How does a binder grip a site where greasy side chains lie among charges and backbone groups that need polar partners? It has to cover the nonpolar surface while replacing the hydrogen bonds that water would otherwise supply. That is the problem posed by this transcriptional regulator from Gemmiger, or possibly one domain of it.

The target sequence is: MEAQIFNQRYHSYAEIQNVPDRMRWCRYHMGLMQKEVAALVGISEGVYMGLEKARNEYYEKDVVDKLAALFHIPVQDLLDEYNAFMYNDPAKKIREYRMSLGLGTERFARKIGTSDTCVRSWENNTKLISRKSWERCFKGKIK

The starting binder is a nanobody: DVQLVESGGGLVQPGGSLRLSCAASESTLGGYTMAWYRQGPGEQRELVAVIQSDGNTFYADSVKGRFTISRDNAKNMVYLLMSNLRPEDTAVYYCNRGRRGPWGQGTQVTVSS

Computed backbone of the complex, before any changes:
Amino acid sequence: MEAQIFNQRYHSYAEIQNVPDRMRWCRYHMGLMQKEVAALVGISEGVYMGLEKARNEYYEKDVVDKLAALFHIPVQDLLDEYNAFMYNDPAKKIREYRMSLGLGTERFARKIGTSDTCVRSWENNTKLISRKSWERCFKGKIK
Amino acid sequence: DVQLVESGGGLVQPGGSLRLSCAASESTLGGYTMAWYRQGPGEQRELVAVIQSDGNTFYADSVKGRFTISRDNAKNMVYLLMSNLRPEDTAVYYCNRGRRGPWGQGTQVTVSS
């Protein structure tokens, strides 16, 4: 019943522009329940439900890879802009952007409106940059 | 409309093996993701294994390492090889295109100890 209503919204996978609906499309067309997808990729049903509702701030790389494999779609189709940034070495992206400006971490931190400690933490992978900080500091500046 | 017929079930001792078959009568399975499900007494149907059209496979944790799903698109068949069977594997087994379309009658597997 839920799948029938959802499938009337879209004529093809290609027209879907958001990650939650791409996930629902793939799951419904495979005929799987949320708990079944979760079990097949090794996460809890609650975590998977959160992904379909866009409640999760950050997607673990191994989870994205397993879902892409299960759904037989490109990894990129499961990544919004923030998670695309996080998927492939965010520390390196931040460091290279800073170095392109010719700045040390302290001056760079002042330029982007954060602390030297945050920049160092992001660049050495001791803390992952949050979506909020990424939106403030890097969105639209780093591909 | 796809009619699916499961076969190959039976009575087996713990540790034994069985091979289940799934045949389609009127339609090619080759373009579809296919799955095996099972339903024990008083239980809901649960997913056991999935095989994609390109041959990639996925398994429930409870059967991983013991069961193998496979397909033969030339013969229009899907199989489930069950090894090291346990009493908790006792169920009626069904194949389907996920939960899409009508269920067949299934094939009974009984693992008695």

Numbering runs sequentially along each chain, with no antibody scheme. Everything said here about binding comes from computed structures and outcomes, not from measurement.

At the start, the binder's framework residue L47 rests against target E36 and L40. In CDR2, F58 covers target L40 and L70, Q52 hydrogen-bonds to the backbone of L70, and D54 to H72. In CDR3, R99 forms a salt bridge with target E36 and a backbone hydrogen bond with G31, while R100 bonds to the backbone of H29. Every edit is to the binder, and each design is compared with the reference, the best design so far.

What does T33I do in CDR1? It is predicted to stabilize the complex, and becomes the reference. Threonine only grazes target M30, whereas isoleucine settles against it, plausibly because a larger, nonpolar side chain suits methionine. Binder V50 also gains contact with target L40, and Q52 with H72.

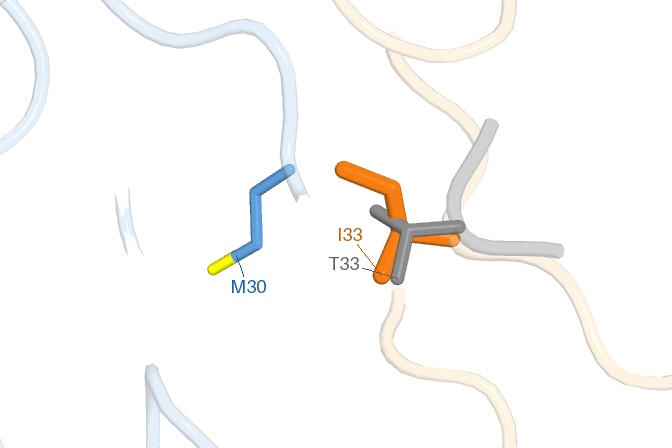
T33I beside target M30, with the old side chain gray, the new one orange and target residues blue, as in all close-ups. In every panel, a dashed line is a polar contact in that particular model; the text goes by what most predictions agree on, which may be fewer bonds.

How does R100M fare in CDR3? Predicted affinity decreases sharply. Arginine lies against target H29 and G31 and hydrogen-bonds to the H29 backbone; with methionine, the binder cannot be placed reliably. Methionine's side chain cannot donate that bond, which may matter in this version of the binder.

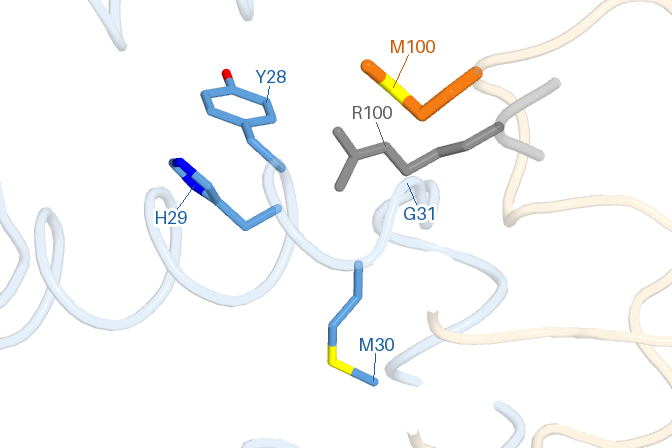
R100M with target Y28, H29, M30 and G31.

What happens with Q52M in CDR2? The edit is predicted to destabilize the complex greatly. Glutamine bonds to the backbone of target L70 and leans on H72, but the variant has no dependable binding position. Methionine is similar in size, so the missing polar tip is the likely cause.

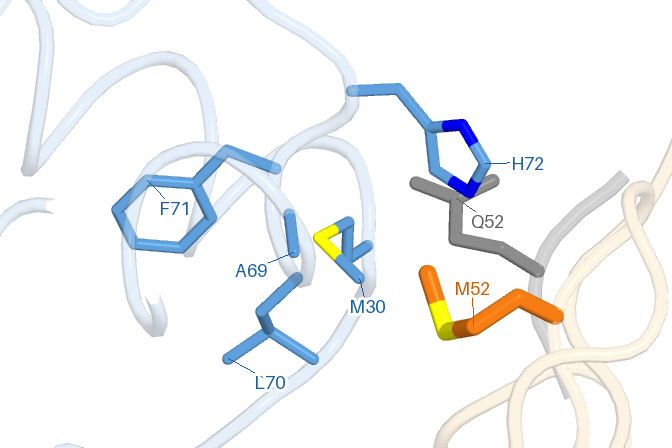
Q52M with target M30, A69, L70, F71 and H72.

What comes of F58I, also in CDR2? A large decrease in predicted affinity follows. The phenylalanine spreads over target L40, A69 and L70, and with isoleucine the arrangement of the complex becomes uncertain. Both are hydrophobic, but a short, branched side chain probably cannot cover what a flat ring does.

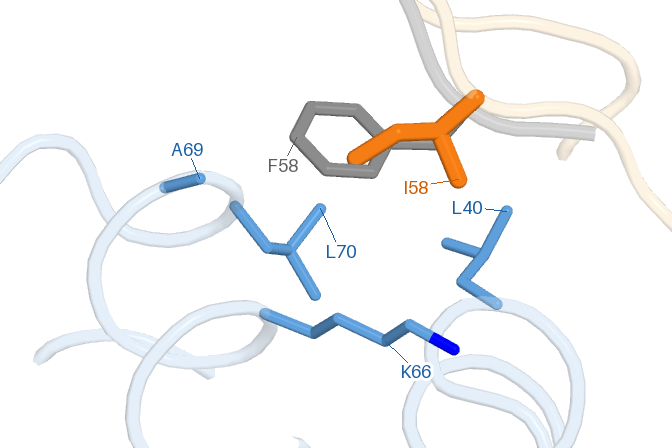
F58I with target L40, K66, A69 and L70.

And Y59M, at the next CDR2 position? This is predicted to destabilize the complex severely. Tyrosine only brushes target A39 and L40, yet the methionine variant yields no trustworthy model of binding. Such faint contacts do not explain so large a loss.

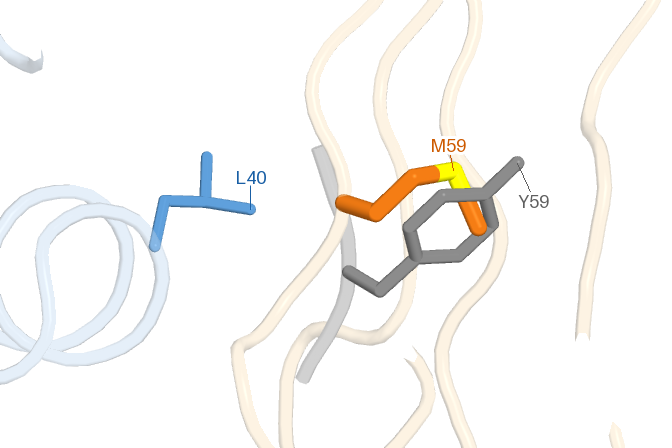
Y59M near target L40.

What is the effect of S53T in CDR2? Predicted affinity increases, and the edit joins T33I in the reference. Serine and threonine both just skim target H72, so the contacts offer no explanation. Threonine's branching might steady the loop between Q52 and D54.

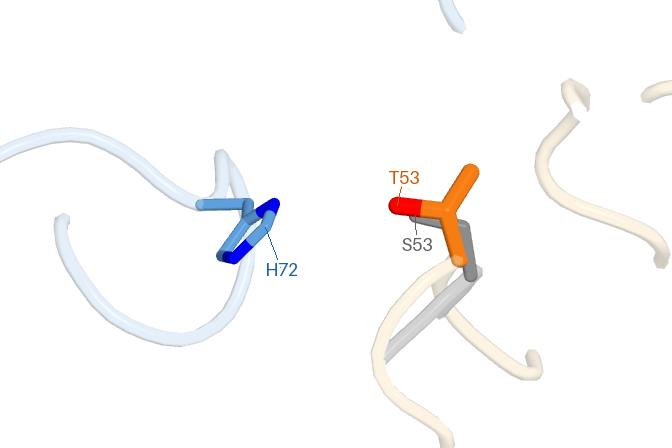
S53T near target H72.

How does I33H+Q52R+G98I compare, with an edit in each CDR? The combination is predicted to destabilize the complex. H33 still meets target M30, and R52 keeps glutamine's bond to the L70 backbone and its contact with H72. I98 presses on target M30, G31 and L32, where glycine hardly reached the first two.

Elsewhere, binder D54 no longer rests on H72, and R99 loses its backbone bond to G31 and its contact with M33. Binder K64 also comes near target K66, a like charge. New contacts seem not to repay these costs, though no single edit can be blamed.

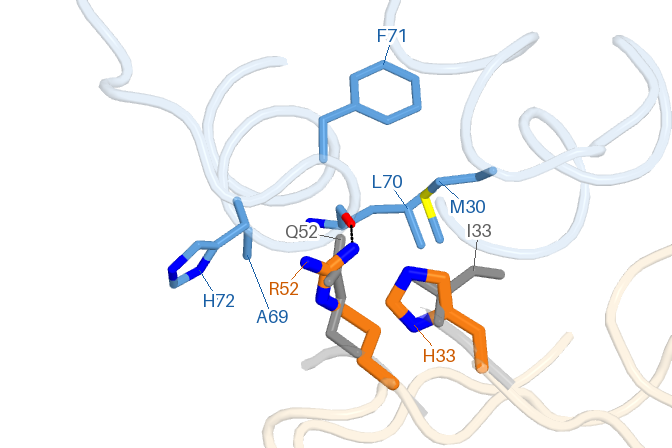
Q52R and I33H with target M30, A69, L70, F71 and H72.

What does R99K do in CDR3? Predicted affinity decreases steeply. Arginine lies along target M33 and E36, forms the salt bridge with E36 and bonds backbone to backbone with G31. With lysine, no reliable complex emerges. Since the charge is retained, arginine's reach and its broad, flat guanidinium group probably matter too.

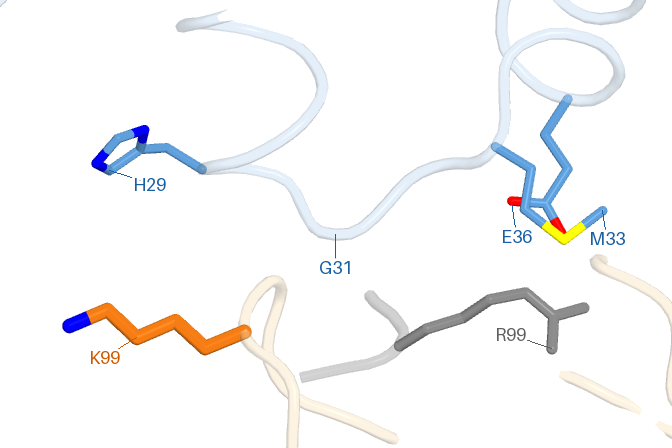
R99K, with the variant laid onto the earlier design's pose, near target H29, G31, M33 and E36.

How does the complex respond to R100I? The edit is predicted to destabilize it strongly. Arginine's bond to the target H29 backbone and its contacts with H29 and G31 give way to an uncertain placement. Isoleucine is shorter and has no side-chain donor, and either difference could count here.

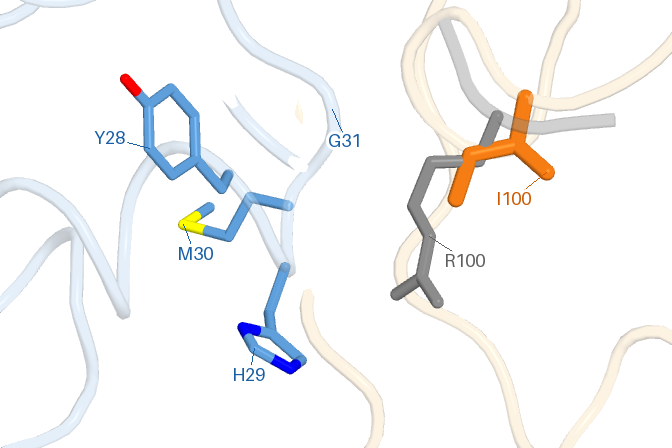
R100I with target Y28, H29, M30 and G31.

What about R100W? Here too, predicted affinity decreases by a wide margin, and no credible binding position is found. Tryptophan has a donor, but it sits in a rigid, bulky ring that may be unable to follow arginine's path along target H29 and G31.

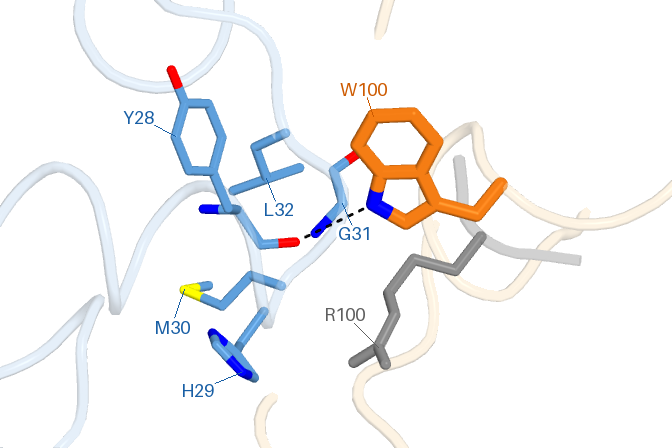
R100W with target Y28, H29, M30, G31 and L32.

Where does Q52L lead? It is predicted to destabilize the complex markedly. Leucine makes only glancing contact with target M30, A69 and L70, losing glutamine's bond to the L70 backbone and its contact with H72. Together with Q52M, this suggests that the position needs a hydrogen-bonding side chain.

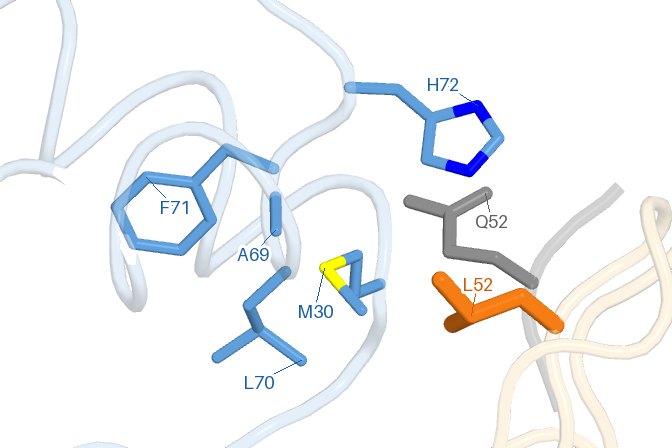
Q52L with target M30, A69, L70, F71 and H72.

What does M34I change in CDR1? It is predicted to stabilize the complex, so the reference now carries T33I+M34I+S53T. Neither side chain has lasting contact with the target. This position usually points into a nanobody's core, so the benefit may be indirect, perhaps through support for neighboring I33.

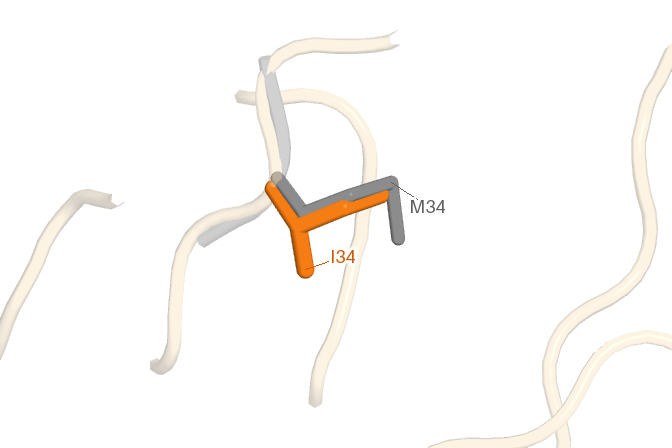
M34I, with no target residue close enough to be drawn.

How does R100M fare on this updated reference? Predicted affinity again decreases sharply. Arginine bonds to the target H29 backbone and lies against H29 and G31, while methionine holds no consistent contact with the target. Adding S53T and M34I has not made this edit tolerable.

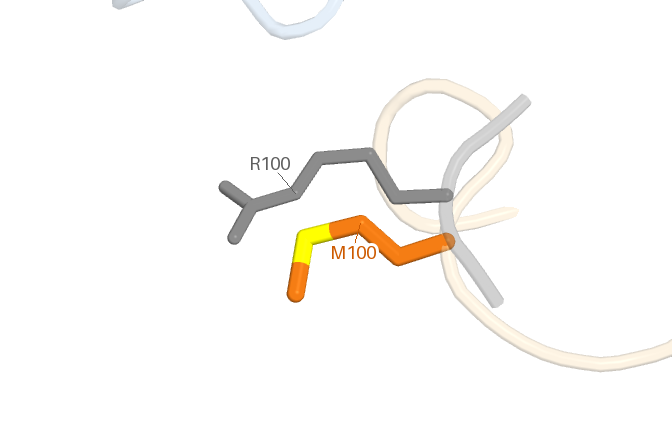
R100M, with the old binder laid onto the new pose and no target residue close enough to be drawn.

What results from I33L+F58Q+R100S, spread across the CDRs? The set is predicted to destabilize the complex greatly, leaving its geometry unresolved. It alters the side chain against target M30, removes the ring over L40, A69 and L70, and takes away the arginine bonded to H29. Their shares of the loss cannot be separated.

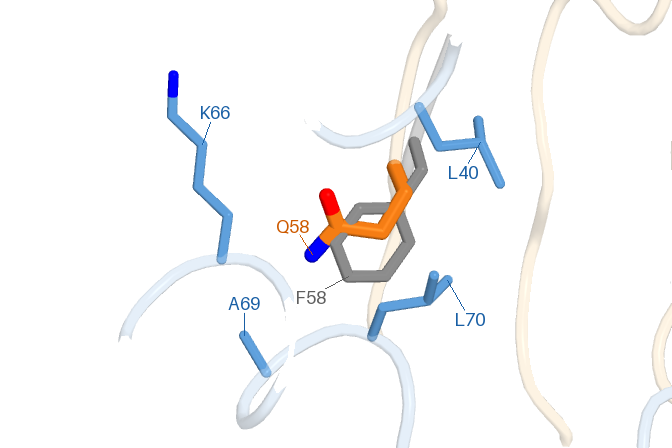
F58Q with target L40, K66, A69 and L70.

What happens when two CDR2 edits and one in CDR3 come together as T57G+Y59D+R100M? Predicted affinity increases, and all three enter the reference. M100 rests against target H29 and G31, without arginine's hydrogen bond. Position 57 stays clear of the target, and D59 brushes A39 and L40, where tyrosine brushed L40.

Other contacts shift as well. Binder framework residue D61 gains a backbone-to-backbone hydrogen bond with target A39, V50 gains contact with L32, and F58 leaves L40. Because R100M alone does badly on the same reference, T57G, Y59D or both must change its setting. They may let the binder seat itself differently, so that the bond to H29 becomes dispensable.

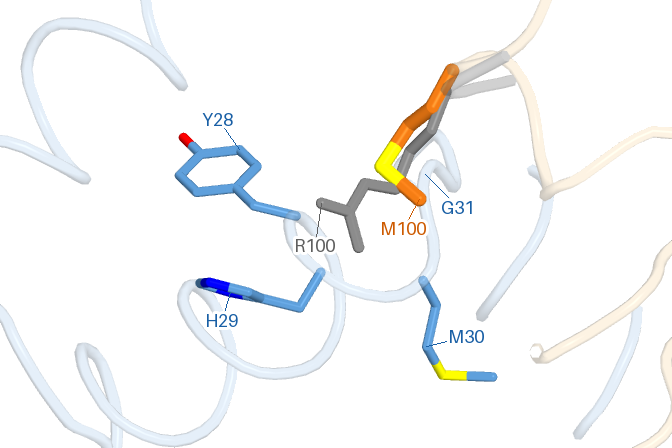
R100M with target Y28, H29, M30 and G31.

What does F58I do in this setting? Once more, a large decrease in predicted affinity results. The ring now covers target A69 and L70, and with isoleucine the binder has no reliable placement. Even without the L40 contact, phenylalanine's size and shape appear important.

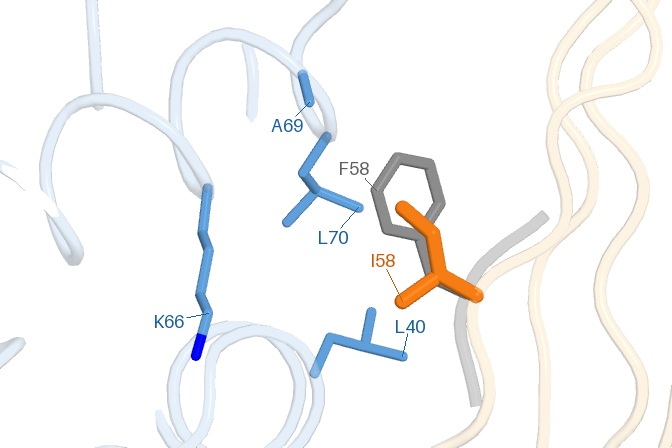
F58I with target L40, K66, A69 and L70.

How does M100L compare? Predicted affinity is essentially unchanged, and the reference keeps methionine. Leucine retains the contact with target G31 but not that with H29. This suggests that a medium-sized nonpolar side chain against G31 is enough in this background.

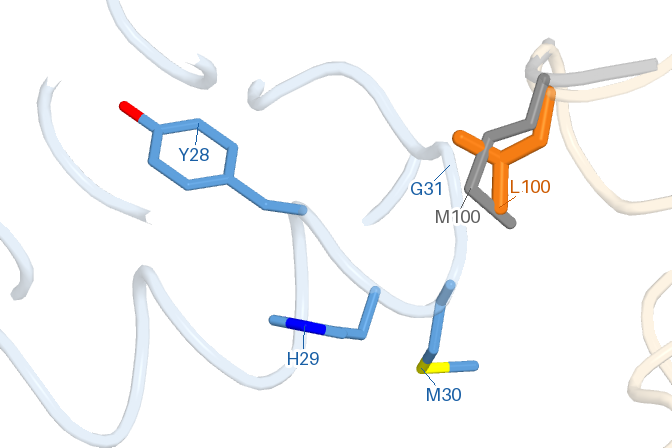
M100L with target Y28, H29, M30 and G31.

And M100N? It is predicted to destabilize the complex. Asparagine keeps neither of methionine's contacts with target H29 and G31. Binder R99 also loses its backbone bond to G31, and V50 its contact with L32. A short polar side chain may favor water over this surface, loosening the neighboring contacts.

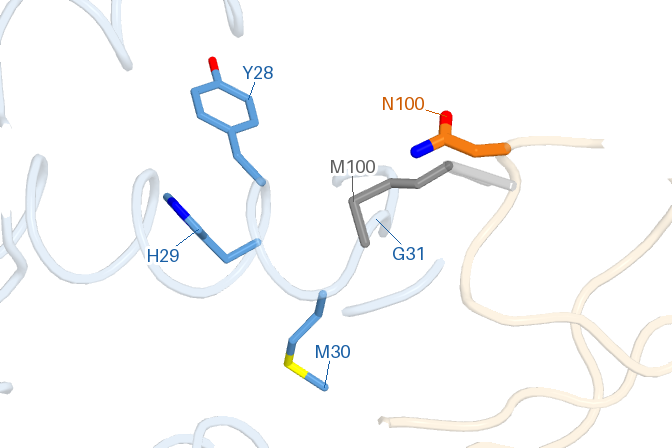
M100N with target Y28, H29, M30 and G31.

The best design overall carries T33I+M34I+S53T+T57G+Y59D+R100M. Its predicted affinity is far higher than that of the starting nanobody, and its interface is modelled with confidence.

Its sequence is: DVQLVESGGGLVQPGGSLRLSCAASESTLGGYIIAWYRQGPGEQRELVAVIQTDGNGFDADSVKGRFTISRDNAKNMVYLLMSNLRPEDTAVYYCNRGRMGPWGQGTQVTVSS

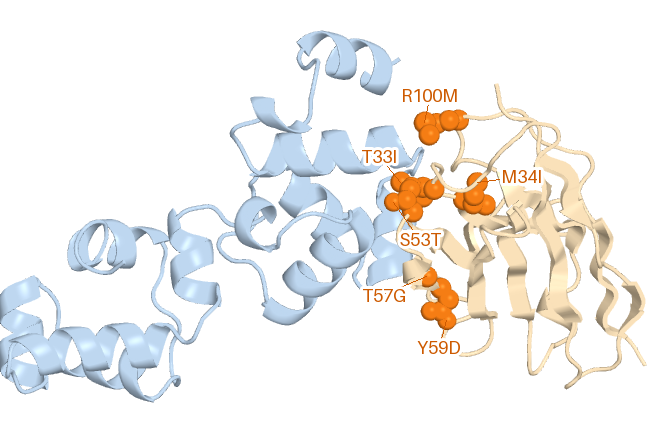
The whole final complex, with the target pale blue, the binder pale orange and the side chains that differ from the start as orange spheres.

For this target, the predictions favor nonpolar cover held in place by well-positioned polar groups. The cover comes from binder I33 against target M30, F58 over A69 and L70, V50 against L32 and L40, and L47 beside E36 and L40. The polar anchors are binder R99, paired with target E36 and the G31 backbone, and Q52, bonded to the L70 backbone. Binder D54 adds a bond to target H72, and D61 a backbone bond to A39, though neither position is tested by an edit. I34 and T53 are favored despite little or no target contact.

Position 100 depends on its setting. The predictions favor arginine there without T57G+Y59D, and accept methionine or leucine with that pair, so those edits are best kept together. They argue against nonpolar replacements for Q52, isoleucine in place of the ring at 58, methionine at 59, lysine at 99 and asparagine at 100. At this site, keeping a side chain's charge or hydrophobicity is not always enough, because reach and shape appear to count as well.